Designing a minibinder against RNA polymerase subunit Rpo4

The target is DNA-directed RNA polymerase subunit Rpo4 from an unclassified Candidatus Bathyarchaeota.

Target sequence: MQGDPLPYKVINSHPISNPEAKKILSSIGEENLDQFQKRTLDYTTKFSKVDAETAEKLIKELTTKFELTEVEAIEIVNCMPKTVEELRTFFAGGRRIIEMEKLNAIIDLLNAHSS

Starting binder: MALRLIYVDFDEDGNVVAFRLPNPDDPDVAYVVVLRDPDDPEYVYVYEFGRDGRDATASRLRR

Computed backbone of the complex, before any changes:
């Protein structure tokens, strides 16, 4: 099947969190998924730290209240970092300087939603 | 391009049609899992894309 890269026409594409991808696959019904879709469900289940509703709420707060980019917010929510040191890695590999008070506030937000 | 996140692809009606997954063995190649093959519902395509998206390898697998 080389040549045409995809059997469908892509109009739009954007990143999503692992919990959100899990929710989409679950809405199809695990029993209706094929082998590779089920592997994808397993992957998103294994690498989700919070449920989809929590992830959506956190991403919204991170992008609005904390003015993070969507990519930064999604990466953070996929990982749910516990420390400021871990959190810093999501900002240009640690090169973007973020005020300590802001970093601590982000960690507090994440901890409040961590099970 | 090194994919670290899952990307979702949409058609013109806003329907989800596929996921693009990070490839842990080669970060410059993404896996694409098509959620629906419009031509043959018994099969799904898994695509591997190179860095620029031009060199794709596809596997057609029975559901």
């Amino acid at each position: 099947m080389q040549g045409d890269p995809l059997p469908y026409k892509v109009i739009n594409s954007h990143p999503i969190s692992n919990p959100e991808a899990k929710k989409i696959l679950s809405s199809i019904g695990e029993e209706n998924l094929d082998q590779f879709q089920k592997r994808t469900l397993d992957y998103t289940t294994k690498f989700s730290k919070v449920d989809a509703e929590t992830a959506e709420k956190l991403i919204k707060e991170l992008t609005t209240k904390f003015e993070l980019t969507e990519v930064e917010a999604i990466e953070i929510v996929n990982c749910m970092p516990k420390t400021v040191e871990e959190l810093r890695t999501f900002f240009a590999g640690g090169r973007r300087i973020i005020e300590m008070e802001k970093l601590n506030a982000i960690i507090d937000l994440l901890n409040a939603h961590s099970s | 391009m090194a994919l670290r996140l899952i990307y979702v692809d949409f058609d013109e009606d806003g329907n989800v049609v596929a996921f693009r997954l990070p490839n842990p063995d080669d970060p410059d190649v993404a896996y694409v899992v098509v959620l629906r093959d419009p031509d043959d519902p018994e099969y799904v395509y898994v695509y591997e894309f190179g860095r620029d998206g031009r060199d794709a390898t596809a596997s057609r697998l029975r559901r």

All structures and changes in binding described here are computed, not measured.

1. The first variant makes the binder substitutions L5->F and F49->Y. The starting design has no reliable placement on the target, so neither old residue has known partners. Predicted affinity declines from the running best. The variant cannot be placed reliably either, leaving no contacts to explain the result, and the starting design is kept.

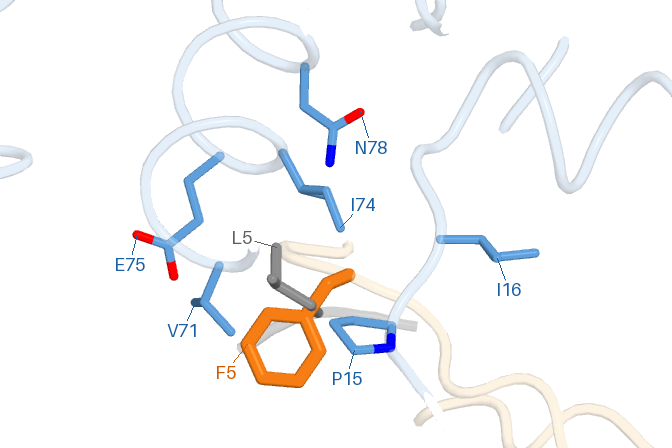
L5->F near target P15, I74 and E75, with the old side chain gray, the new one orange and target residues blue. Only one of the repeated predictions is pictured each time, with dashes for its possible hydrogen bonds; the description keeps to bonds found in a majority of the models.

2. A56->V alters the binder's fifth strand, where the alanine has no assignable partner. Built from the running best, this variant is predicted to be the stronger binder. The model now settles on a pose, with V56 against target P5. Valine adds nonpolar surface and favors strand geometry, and either property could help. The substitution is carried forward.

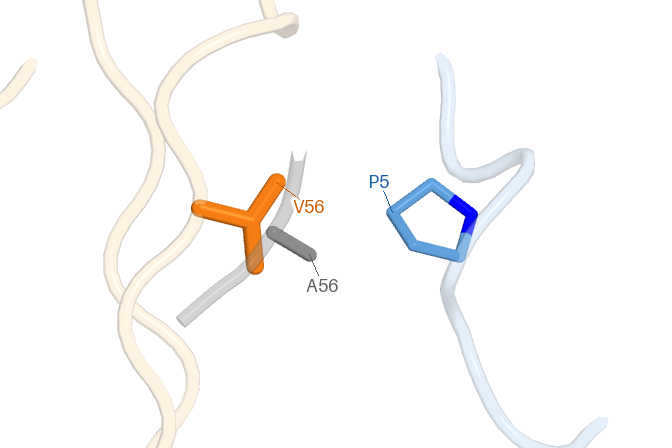
A56->V beside target P5.

3. D11->N and Y31->N come next. Binder D11, in a loop, only grazes target I11, and binder Y31, in the third strand, has no lasting target contact. The change sharply decreases predicted affinity, and the pose becomes uncertain. Lost contacts explain little here, though removing an aromatic strand residue might weaken the binder's own fold. Both are discarded.

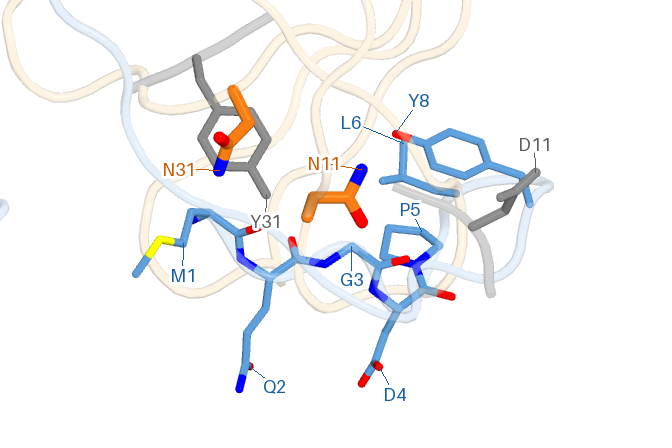
D11->N and Y31->N laid onto the earlier pose, with target Q2, P5, L6 and Y8.

4. This variant combines I6->L, Y7->A, D9->E and F10->L in and just before the binder's first strand. Binder I6 pairs its backbone with target I16 and touches target I16 and A21, while binder Y7 rests on target H14 and P15. Binder D9 hydrogen-bonds to target Y8 and S13, and binder F10 pairs its backbone with target I11 and N12. The binder is now expected to bind much less readily, and it has no dependable pose. This stretch pairs edge to edge with a target strand, so changing so much of it plausibly upsets the pairing. None is kept.

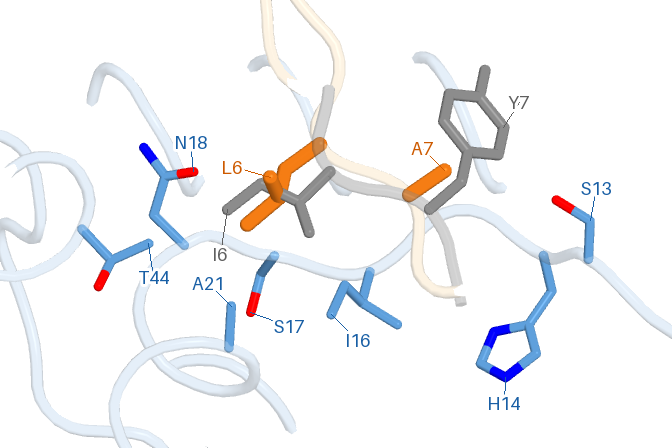
I6->L and Y7->A among target H14, I16 and A21.

5. The substitutions are I6->V, V8->Q, Y31->L and V32->A. Binder I6 and V8 both touch target I16 and form backbone bonds along the target strand. Binder V32 touches target F36, while binder Y31 has no steady partner. The prediction reads as a large loss in affinity, with no trustworthy pose. A polar glutamine may suit target I16 poorly, and alanine offers target F36 less surface, but no single cause is isolated. The running best stands.

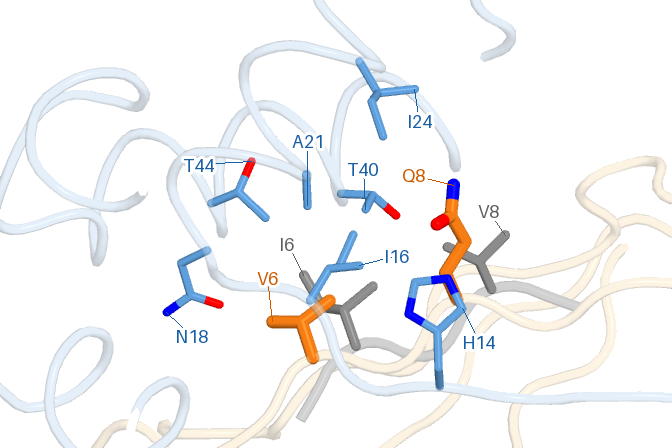
I6->V and V8->Q near target H14, I16 and A21.

6. L5->P and F10->E flank the paired stretch. Binder L5 lies against target P15, V71, I74 and E75, and the ring of binder F10 against target N12 and H14. Predicted affinity improves over the running best. Proline keeps the leucine's partners and may stiffen the loop. Glutamate preserves the backbone pairing and adds a side-chain hydrogen bond to target N12, suggesting that this polar spot suits an acceptor. Binder L3 also gains contact with target N78, C79 and F90. Both substitutions are carried forward, with the credit undivided.

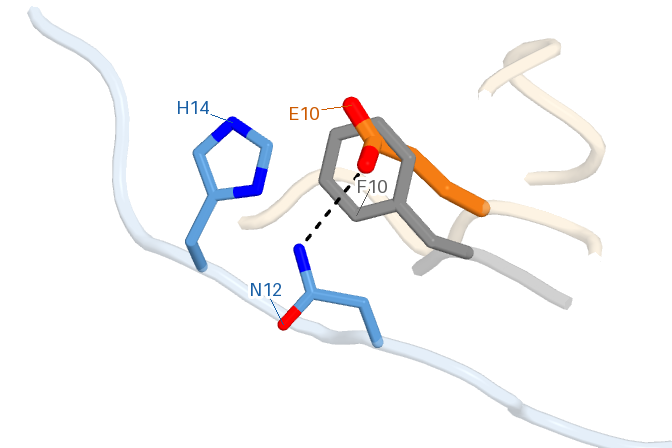
F10->E beside target N12 and H14.

7. This variant carries I6->V, F19->L, L21->S and V34->S. Binder I6 touches target I16, and binder F19 touches target I24, L25, I28 and Q37. Binder L21 meets target F36 and T40, and binder V34 meets target D34 and F36. The variant is modelled as the stronger binder. Binder V6 reaches target A21 as well as I16, while binder L19 keeps only target L25. Binder S21 hydrogen-bonds to target T40, and binder S34 to target D34. Matching hydroxyls to polar partners may outweigh the lost packing and a lost salt bridge from binder D25 to target R39. All are kept, including I6->V, which evidently is tolerated in different company from variant 5.

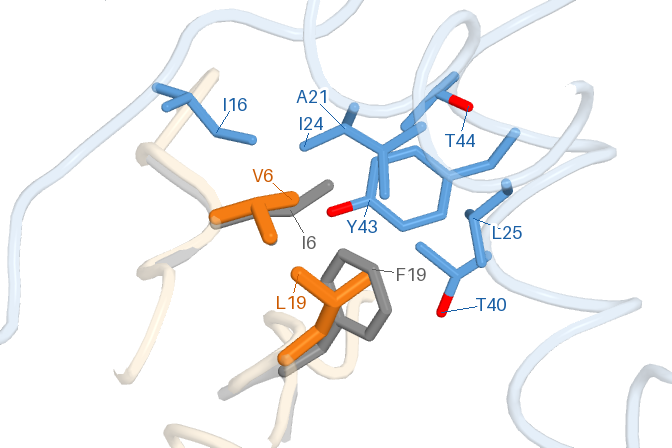
I6->V and F19->L among target I16, A21, I24 and L25.

8. Y7->L and L61->R follow. Binder Y7 covers target H14 and P15, and binder L61, in the fifth strand, leans on target F36. Together they increase predicted affinity. Leucine retains only target P15, and arginine, whose long side chain is partly nonpolar, still meets target F36. Binder N23 and P24 now engage target R39, the asparagine through a hydrogen bond. The gain may come from this better seating elsewhere. Both join the running best.

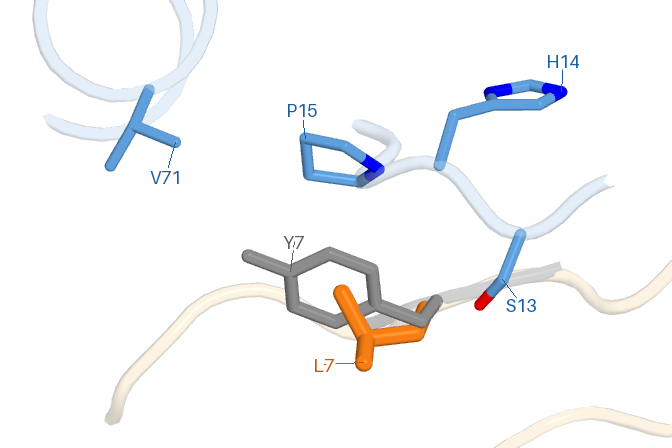
Y7->L beside target H14 and P15.

9. L7->Y restores the tyrosine, accompanied by G50->S. Binder L7 touches target P15, while binder G50 has no regular partner. The binder is now predicted to bind less readily. Tyrosine regains target H14 and serine finds no steady contact. Other contacts rearrange, with binder P5 leaving target E75 and binder L3 moving from target Y43 to N78. Alongside variant 8, this suggests that leucine fits position 7 better, although the serine could contribute. Neither is retained.

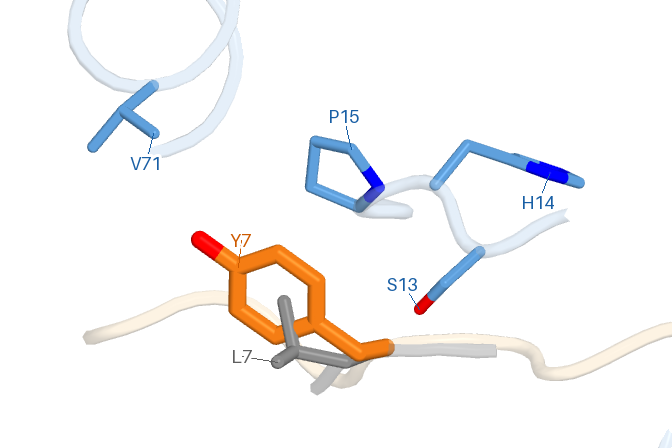
L7->Y beside target H14 and P15.

10. L35->R and V44->N affect the binder's third and fourth strands. Binder L35 sits on target P7 and Y8, and binder V44 on target D34 and F36. The computed result is a large loss in affinity, and the binder can no longer be placed with confidence. Both substitutions put polar groups where nonpolar side chains cover target rings, probably paying to shed water with little in return. They are dropped.

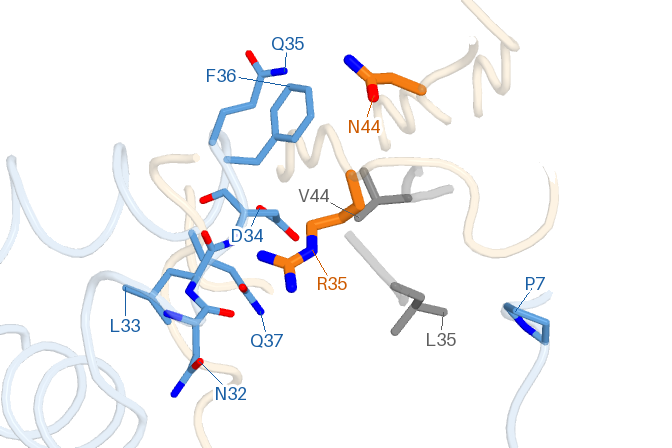
L35->R and V44->N laid onto the earlier pose, with target P7, D34 and F36.

11. L3->W and D11->W put tryptophans into binder loops. Binder L3 touches target Y43, and binder D11 only brushes target I11. Predicted affinity declines steeply from the running best. The pose shifts, with binder W3 against target E75 and F90 and binder W11 against target Y8, K9 and V10. Binder E10 loses its side-chain hydrogen bonds to target N12 and H14. The bulky rings seem to gain their contacts at the expense of a better arrangement, and are not kept.

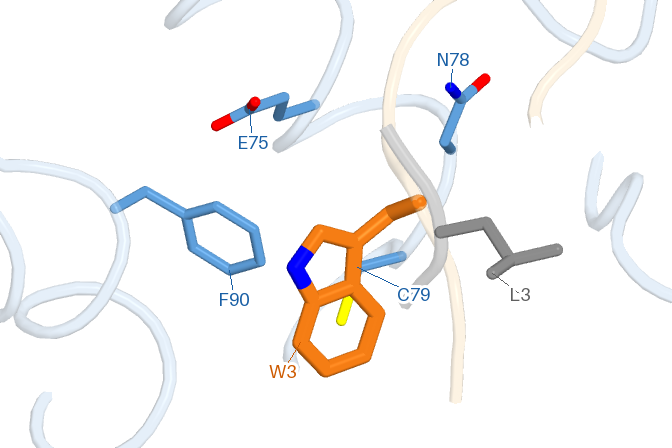
L3->W near target E75, N78 and F90, with the old binder laid onto the new pose.

12. E10->Y is made alone. Binder E10 pairs its backbone with target I11 and N12, and its side chain hydrogen-bonds to target N12 and H14. The variant is predicted to be by far the weaker binder. Tyrosine keeps the backbone pairing and rests on target N12, but makes neither side-chain bond. Farther away, binder N23 and P24 lose their packing against target R39. As the earlier phenylalanine also hinted, a ring appears to serve this polar pair less well than a carboxylate. Glutamate stays.

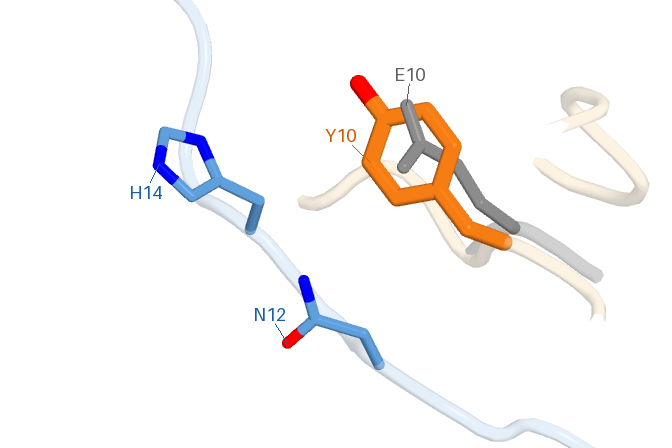
E10->Y beside target N12 and H14.

13. L3->Y is paired with A18->P. Binder L3 touches target Y43, and binder A18, in the second strand, touches target Y8. The change greatly decreases predicted affinity and leaves the pose unresolved. Proline lacks a backbone NH and fits strands poorly, so it may distort the sheet, though the larger residue at position 3 could also matter. Both are discarded.

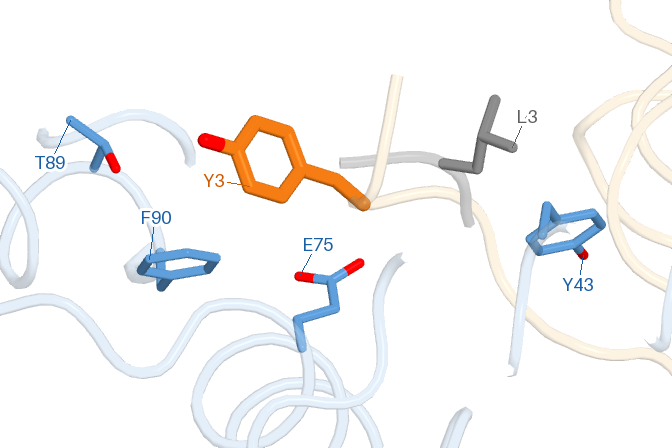
L3->Y laid onto the earlier pose, near target Y43, E75 and F90.

14. This variant makes P5->R, D9->S, D11->E and R61->P. Binder P5 touches target I74 and E75, and binder D9 hydrogen-bonds to target Y8 and S13. Binder D11 grazes target I11, and binder R61 lies on target F36. The binder is now expected to bind far less readily, and no reliable pose emerges. Freeing the loop at 5, shortening the side chain at 9 or putting proline in a strand at 61 could each be responsible. None is carried forward.

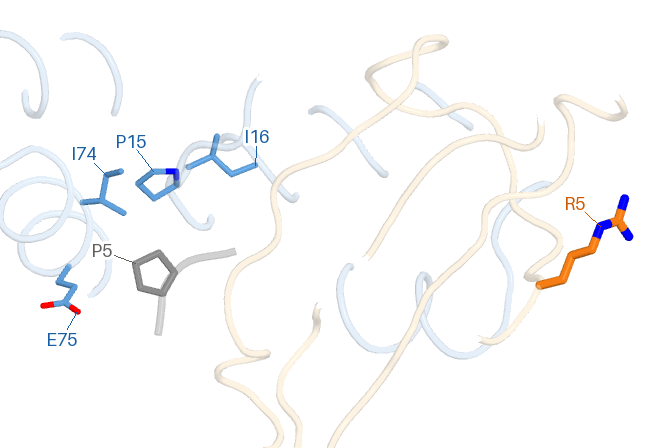
P5->R laid onto the earlier pose, near target P15, I74 and E75.

15. The substitutions are D9->E, S21->L, S34->V and Y47->I. Binder D9 hydrogen-bonds to target Y8 and S13, binder S21 to target T40, and binder S34 to target D34. Binder Y47 covers target L6 and P7. The prediction points to a large loss in affinity. The pose shifts, and the bonds to target S13, T40 and D34 disappear, while binder I47 retains only target L6. This supports, without isolating, the value of short polar side chains at 9, 21 and 34. The running best is unchanged.

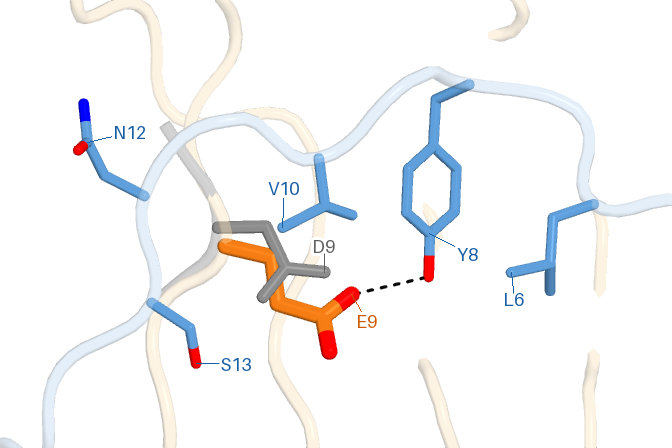
D9->E among target Y8, V10 and S13.

16. L19->A accompanies R62->P. Binder L19 touches target L25, and binder R62 makes a backbone hydrogen bond to target Q35. Predicted affinity declines from the running best. Proline keeps that bond, but alanine has no lasting target contact, and binder N23 loses its hydrogen bond to target R39. Alanine is probably too short to reach target L25, although the proline may share the cost. Neither is kept.

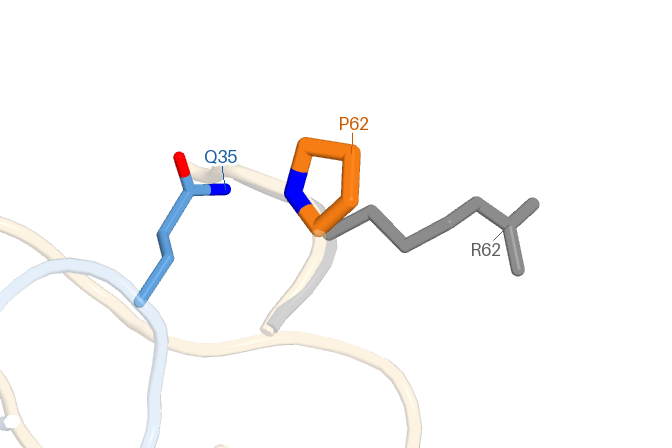
R62->P beside target Q35.

17. E12->D and A18->D introduce aspartates. Binder E12, in a loop, has only fleeting contact with target I11, while binder A18 sits against target Y8. The variant is computed to be much the weaker binder and has no settled pose. The substitution at 12 is conservative, so the likelier cause is a charge forced against the target's aromatic ring at 18. Both are dropped.

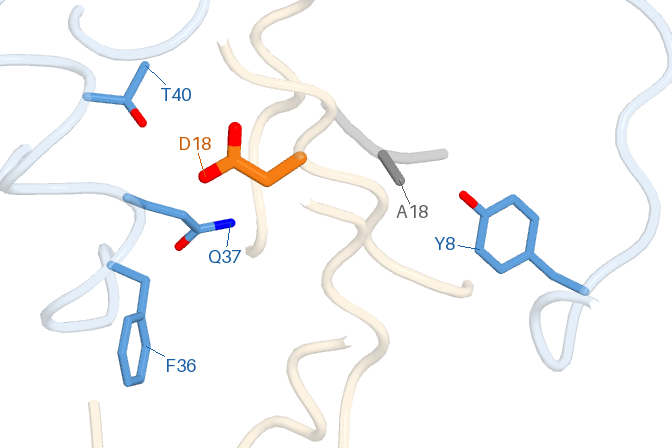
A18->D laid onto the earlier pose, among target Y8, F36, Q37 and T40.

18. L35->Y is combined with R61->D. Binder L35 touches target P7 and Y8, and binder R61 touches target F36. The change decreases predicted affinity. Both new residues keep the same partners, so the contacts do not explain the decline. A tighter fit at 35 or the charge reversal at 61 may contribute, and neither substitution is retained.

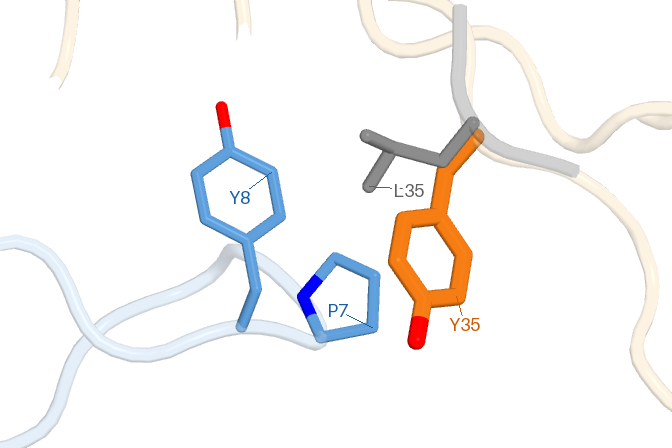
L35->Y beside target P7 and Y8.

The best design overall is variant 8, which carries L5->P, I6->V, Y7->L, F10->E, F19->L, L21->S, V34->S, A56->V and L61->R. It is predicted to bind far better than the start, with a confidently modelled interface.

Final binder: MALRPVLVDEDEDGNVVALRSPNPDDPDVAYVVSLRDPDDPEYVYVYEFGRDGRDVTASRRRR

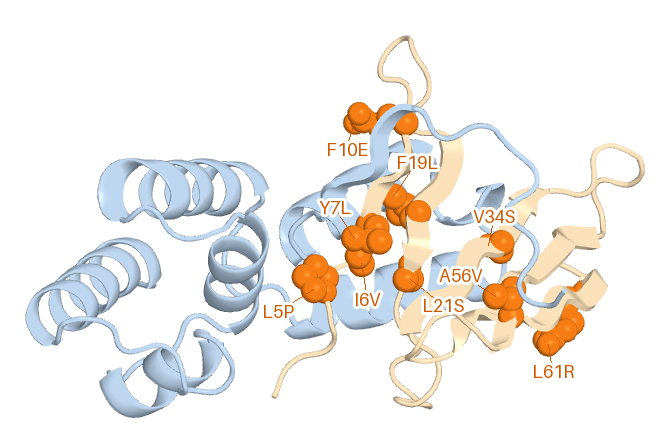
The final complex, with the target pale blue, the binder pale orange and side chains that differ from the start shown as orange spheres.

The predictions favor a binder that pairs with the edge of the target's strand, using the backbones of binder positions 6, 8 and 10 along target I11 to I16. Modest nonpolar side chains suit binder positions 6 to 8, against target P15, I16 and A21, preceded by a proline at 5 against target I74 and E75. The polar end of this strand favors binder D9 for target Y8 and S13, and binder E10 for target N12 and H14. Position 10 has the clearest evidence, since most other substitutions come in groups.

Across the rest of the binder's sheet, the models favor nonpolar cover for nonpolar target groups. Binder A18 and L35 meet target Y8, binder Y47 meets target L6 and P7, and binder L19 meets target L25. Binder V44, V46 and the long side chain of R61 gather around target F36. Small polar residues suit the polar partners, with binder S21 at target T40, binder S34 at target D34 and binder N23 at target R39.

The predictions argue against an aromatic ring at binder position 10. More tentatively, they disfavor bulky rings at 3, 7 and 11, charged or polar groups at 18, 35 and 44, prolines within strands, and nonpolar replacements for the serines at 21 and 34.